Student: A single tryptophan stands out in the binding site of our target, a phage transcriptional regulator from Enterobacterales. The target reads: MNKMINKNTNNPLSERLNKLIEVKSITKSDMAKICGVTPQSVNGWYIRGSIGKESAIKLADHLNVSVAWILGEGDASIDDLDLPKPELSEKEKLLLKLFNELPESESNELLKTLTEKKYYYDKLLKELLQKKNINKSL

The starting minibinder reads: SEEDEYVTIRVLKEFIVALMKGDTEEDYSKLTPDSLTIEEVAFYAMLYLDVLGIEVEAMIDGDYALIRLRREDLLQ

The predicted pose of the binder on its target:
């Protein structure tokens, strides 16, 4: 009465995860590490045919695939596993051109100025959010 | 011989229940051994070992869930 057990599961999520493993050359253990979950949790995805929302987001972000593809929403083509990189705007292209045409000392000074301006505005925003947060807690 | 290279181990329902309760995304606190068929026990054992990179043969013999794996893999 020996009956062999088939390794494959019949749920759509398991099929997608196995495609992801193949295309991205990762292991199930790698998926656990990427998502910060136990190996038992990864196995649970295969058993239930469902994945936690936070894990789907972490997996998509790390592997550069869409969350929708992992969850089985929309087109499930294997060619959709690589997201295109954002194209630079015309303003950004001009900025890089001008930056690369400056003498190195001038471009370094520009980087310093931009860095200081970013820090200043980040500090202003942080102070505003803290002030509102303190007022609400009181 | 081939029997010296491989070991066959009976997998208990209680063992699989304990493994399933390690899942951090699903609440299995109410899961009991009676919730699982022997077929599920064998299958889940195979899946758990696959996550660890260990390939096994999983099978059923009467009321027993069995896995057959290389002796060297068992010693990891």
């Amino acid at each position: 009465m020996n009956k062999m057990i088939n390794k494959n599961t019949n749920n759509p999520l398991s099929e997608r995860l196995n495609k992801l493993i193949e295309v991205k050359s990762i292991t199930k253990s790698d998926m656990a590490k990427i998502c910060g979950v136990t190996p038992q949790s990864v196995n649970g995805w295969y058993i239930r045919g469902s994945i936690g929302k936070e894990s789907a987001i972490k997996l998509a972000d790390h592997l550069n695939v869409s969350v929708a593809w992992i969850l089985g929403e929309g087109d499930a083509s294997i060619d959709d596993l690589d997201l295109p990189k954002p194209e630079l705007s015309e303003k950004e292209k001009l900025l890089l051109k001008l930056f690369n045409e400056l003498p190195e000392s001038e471009s370094n000074e520009l980087l310093k100025t931009l860095t200081e301006k970013k820090y200043y505005y980040d500090k202003l925003l942080k102070e505003l959010l803290q002030k509102k947060n303190i007022n609400k807690s009181l | 011989s081939e029997e010296d290279e491989y070991v066959t181990i009976r997998v208990l329902k209680e063992f699989i229940v304990a493994l399933m309760k390690g899942d951090t995304e699903e609440d299995y606190s109410k899961l009991t051994p009676d919730s699982l068929t022997i077929e599920e026990v064998a299958f889940y054992a195979m899946l758990y070992l696959d996550v660890l990179g260990i390939e096994v043969e999983a099978m059923i013999d009467g009321d027993y869930a069995l896995i057959r794996l290389r002796r060297e893999d068992l010693l990891q």

How do they meet?

Tutor: A binder loop and helix cover the target's helical surface around Trp45, while a binder strand pairs with its N-terminal tail. All structures and binding changes here are computed predictions, not measurements. Each mutant is compared with the reference, the best design so far.

Student: Should D61N be avoided?

Tutor: No, it greatly boosts predicted binding and becomes the reference. On the binder's strand, Asp61 only rests against target Asn2, whereas Asn61 hydrogen-bonds to it. A neutral polar group may suit this spot better than a charge.

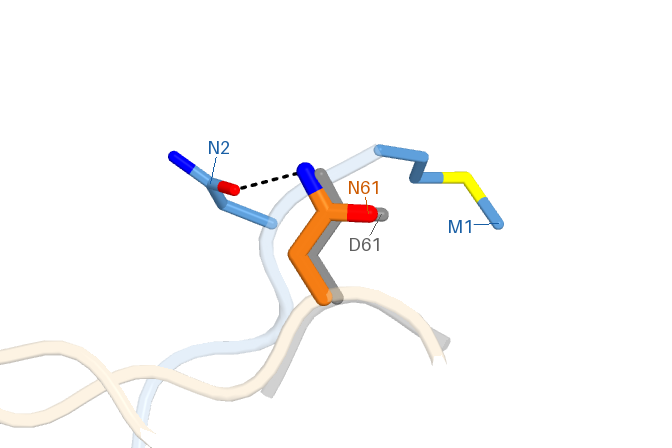
D61N beside target Met1 and Asn2, with the old side chain gray, the new one orange and target residues blue. In every panel, a dashed line is a polar contact in that particular model; the text follows the consensus of the predictions, so the two can differ.

Student: Suppose Y48D and A58H are introduced. What happens to binding?

Tutor: It is predicted to weaken. In the binder's helix, Asp48 trades tyrosine's packing on target Gln40 for hydrogen bonds to Gln40 and Asn43. On the strand, His58 loses alanine's packing and backbone pairing with target Ile5, and the binder shifts. The new bonds apparently cannot compensate.

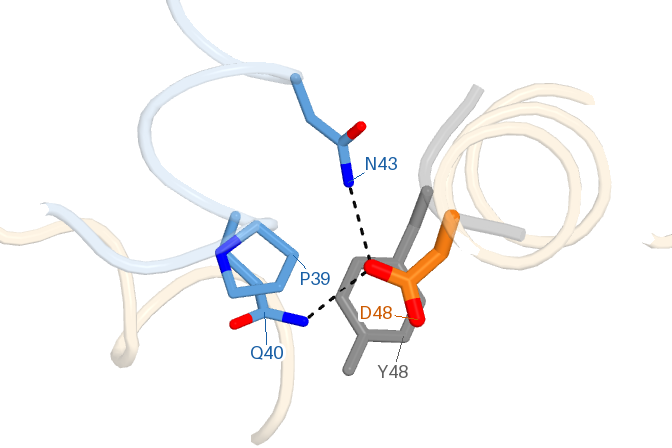
Y48D near target Pro39, Gln40 and Asn43.

Student: How does the mutant with E25I and Y48L bind?

Tutor: Far more weakly than the reference, by prediction, with no reliable placement. The binder's loop residue Glu25 normally hydrogen-bonds to target Trp45, Ser55 and the Gly52 backbone, which isoleucine's side chain cannot do. The ring at binder position 48 also goes, so either mutation could be responsible.

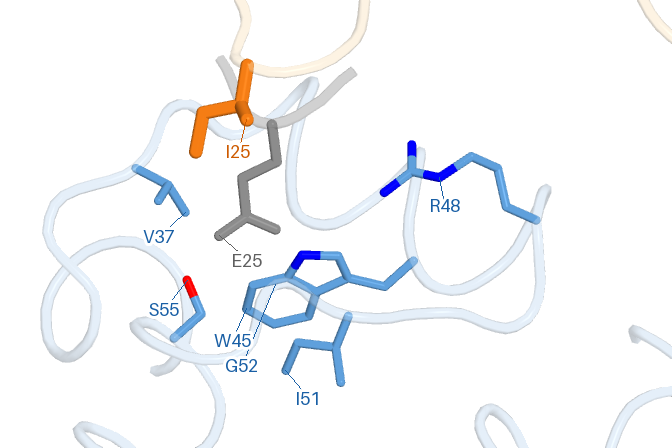
E25I overlaid on the reference pose, near target Trp45, Gly52 and Ser55.

Student: What happens to affinity with E39Q and I60P?

Tutor: Predicted affinity falls. The binder's helix position 39, previously without a steady contact, now grazes target Ile5. Pro60 packs on Ile5 too, but loses isoleucine's backbone hydrogen bond to target Lys3. Proline lacks a backbone NH, so disrupted strand pairing is plausible.

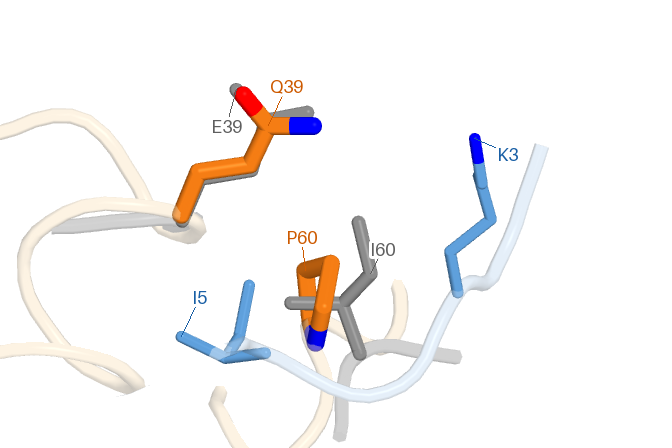
I60P and E39Q near target Lys3 and Ile5, with the old binder overlaid on the new pose.

Student: Would Y48S with V51P tighten or loosen the grip?

Tutor: Loosen it sharply, the model suggests, leaving the arrangement uncertain. Binder Val51 normally nestles among target Lys28, Pro39, Val42 and Asn43, with a backbone hydrogen bond to Ser29. Proline may distort the binder's helix, while serine offers little to replace tyrosine's packing.

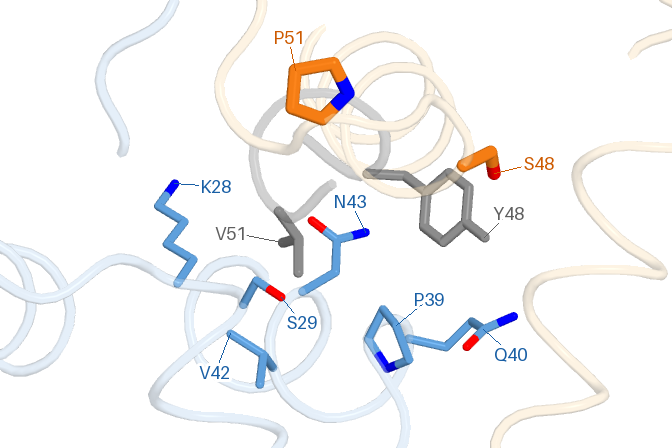
V51P and Y48S overlaid on the reference pose, near target Lys28, Ser29, Pro39 and Gln40.

Student: What is your best estimate for E26R with Y44F?

Tutor: Much weaker binding, by this estimate, and no dependable pose. The binder's loop residue Glu26 forms a salt bridge with target Arg48, which another arginine would probably repel. Phe44 keeps the ring that lies against target Ile47 in the reference, but its own effect isn't isolated.

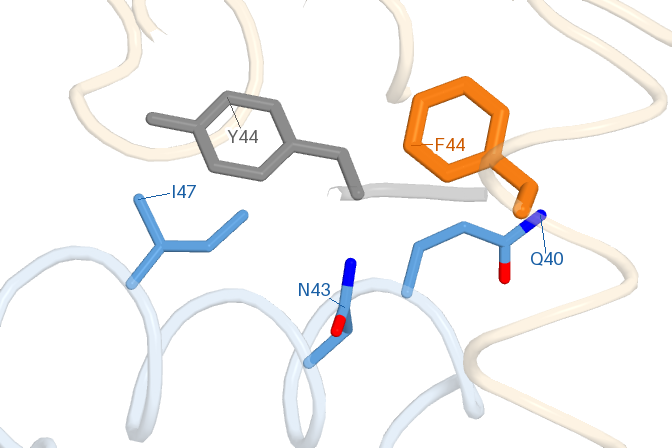
Y44F overlaid on the reference pose, near target Gln40, Asn43 and Ile47.

Student: Should E25Q with E26S be avoided?

Tutor: Yes, predicted binding drops steeply, and no convincing complex emerges. Both binder residues stay polar but lose their charge. Serine cannot make the salt bridge to target Arg48, and glutamine may accept the hydrogen bonds around Trp45 less well. Polarity alone seems insufficient.

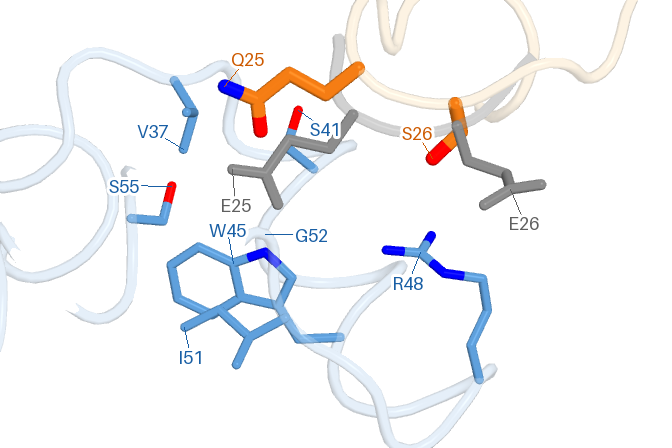
E25Q and E26S overlaid on the reference pose, near target Trp45, Arg48 and Ser55.

Student: Suppose we introduce M20A and E57L?

Tutor: Probably little change, so neither is kept. Binder position 20, in the first helix, makes no steady target contact either way. On the strand, Leu57 leans on target Met4 as glutamate does, and its extra hydrophobicity brings no evident benefit.

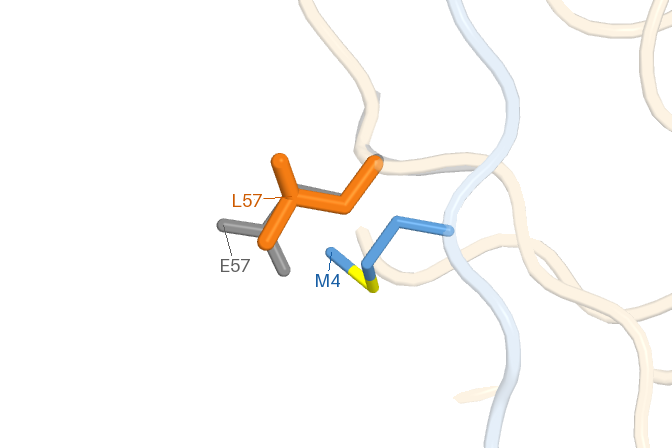
E57L beside target Met4.

Student: Describe how the mutant with T24E and Y44Q binds.

Tutor: It is predicted to bind more tightly and becomes the reference. In the binder's loop, Glu24 gives up threonine's side-chain hydrogen bond to target Ser41 but keeps the backbone one, packs on Val37 and Thr38, and hydrogen-bonds to Thr38's backbone. In the helix, Gln44 retains contact with target Ile47 while adding hydrogen bonds to Gln40 and Asn43. Either mutation could supply the gain.

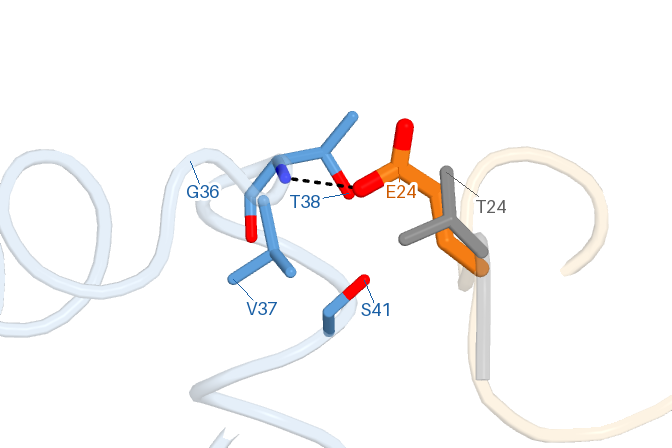
T24E near target Val37, Thr38 and Ser41.

Student: What happens to affinity with L47M and M59W?

Tutor: Computed affinity rises, and both carry forward. Like leucine, the binder's Met47 touches target Lys7, but this flexible helix residue also reaches target Ile47. On the strand, Trp59 covers target Asn2 and Met4, as methionine does, with a broader surface. Fuller packing may explain the improvement, though the credit can't be divided.

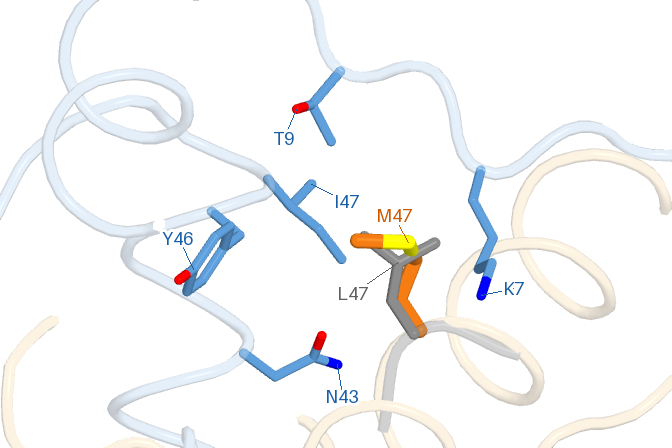
L47M near target Lys7, Tyr46 and Ile47.

Student: Would Y48F tighten or loosen the grip?

Tutor: Neither, by prediction, so tyrosine stays. Both binder rings sit against target Pro39 and Gln40, suggesting that the hydroxyl contributes little.

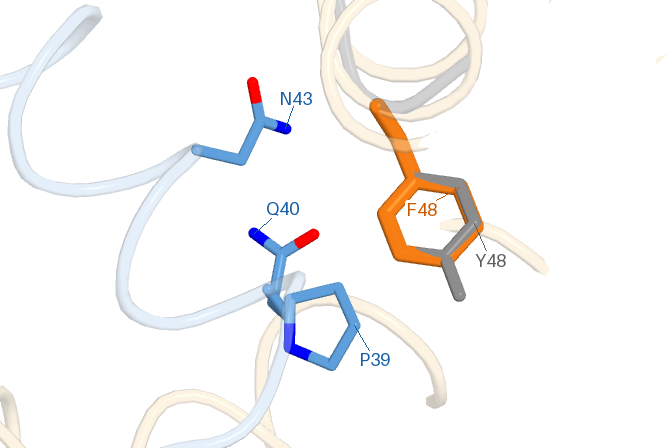
Y48F near target Pro39, Gln40 and Asn43.

Student: Could you estimate whether D23Y with Y48M strengthens, weakens or preserves binding?

Tutor: It weakens it greatly, by this estimate, leaving the binder's position unresolved. The binder's loop residue Asp23 normally touches target Gln40 and forms a salt bridge with Arg48. Tyrosine removes that charge and adds bulk, while methionine takes away the flat ring facing target Pro39. Both could hurt.

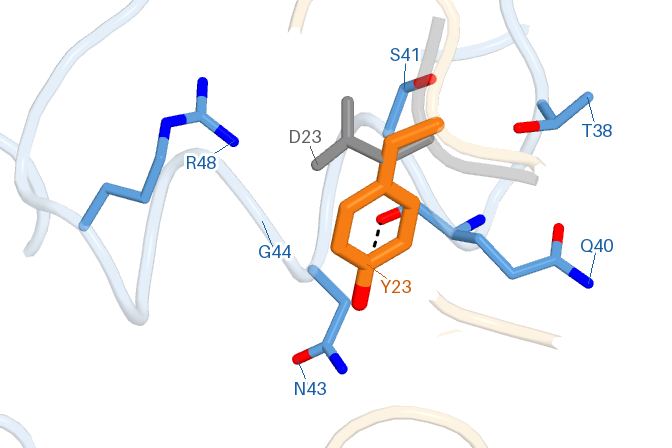
D23Y near target Gln40, Ser41 and Arg48.

Student: Should E39L with V51W be avoided?

Tutor: Yes, modelled binding plunges, with no trustworthy pose. Binder Glu39 only brushes target Lys3 and Ile5, whereas Val51 fits closely between target Lys28, Pro39 and Val42. Crowding by tryptophan seems the likelier cause.

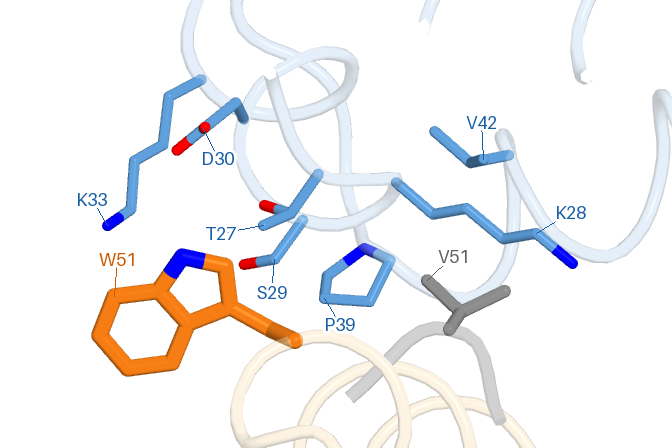
V51W overlaid on the reference pose, near target Lys28, Pro39 and Val42.

Student: Suppose L52Q is introduced?

Tutor: Binding would probably weaken. Both side chains at this binder helix position touch target Pro39, so the contacts don't explain it. Perhaps a polar amide suits proline's nonpolar ring less well.

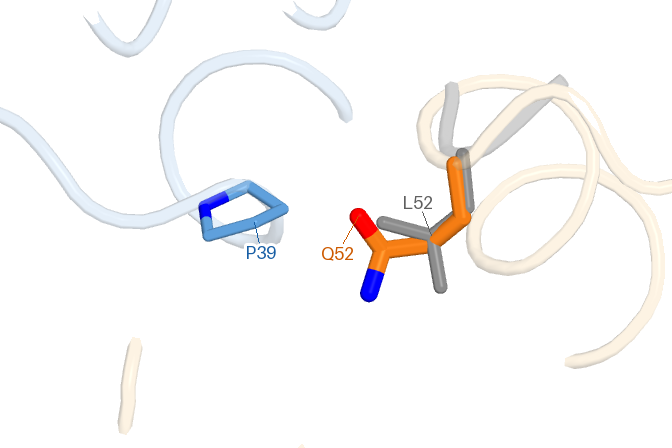
L52Q beside target Pro39.

Student: How does the N61H mutant bind?

Tutor: About as well as the reference, by prediction, so asparagine stays. The binder's histidine keeps the hydrogen bond to target Asn2, consistent with that bond mattering more than side-chain shape.

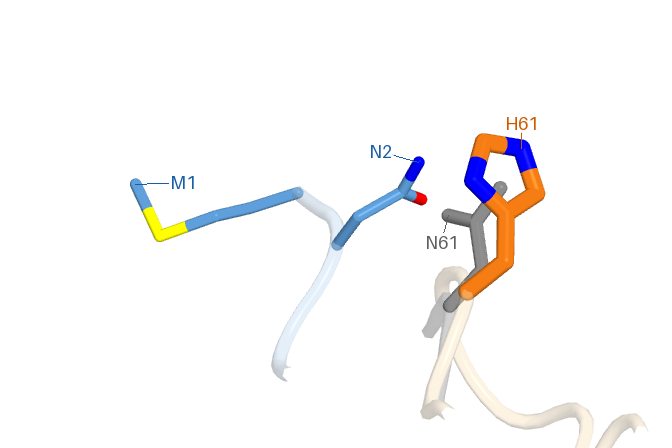
N61H beside target Met1 and Asn2.

Student: What happens to affinity with A42P and M47Y?

Tutor: Predicted affinity falls sharply, and the binder shifts. Its position 42 moves from target Ile5 to Met4, while position 47 leaves target Lys7 and Ile47 for Pro39 and Asn43. A proline within the helix, a bulky ring, or both may force the rearrangement.

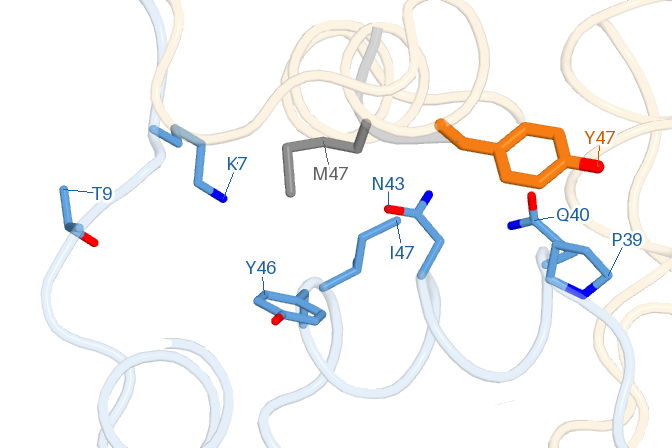
M47Y near target Lys7, Pro39, Asn43 and Ile47.

Student: Which design is best overall?

Tutor: The one carrying D61N, T24E, Y44Q, L47M and M59W. Its interface is confidently modelled, and its predicted binding far exceeds the starting design's: SEEDEYVTIRVLKEFIVALMKGDEEEDYSKLTPDSLTIEEVAFQAMMYLDVLGIEVEAWINGDYALIRLRREDLLQ

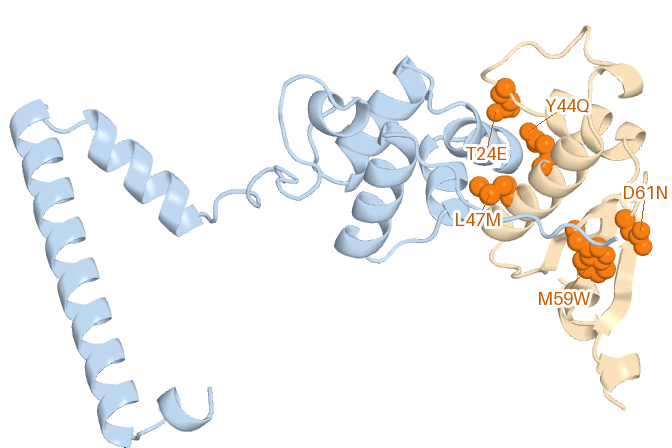
The final complex, with the target pale blue, the binder pale orange and mutated side chains as orange spheres.

Student: So what does this target want from a binder?

Tutor: The predictions favor an acidic binder loop, with Asp23 and Glu26 meeting target Arg48, Glu25 bonding to Trp45 and Ser55, and Glu24 reaching Thr38.

Along the binder's helix, they favor hydrogen-bonding Gln44, flexible Met47, an aromatic ring at 48, compact Val51 and nonpolar Leu52, together covering the target surface from Pro39 to Ile47.

On the binder's strand, they favor intact backbone pairing at 58 and 60, broad Trp59 against target Met4, and asparagine or histidine at 61 for target Asn2.

They argue against losing the loop's negative charges, putting proline in the helix or strand, and adding large rings at 47 or 51, though those warnings all rest on paired mutations.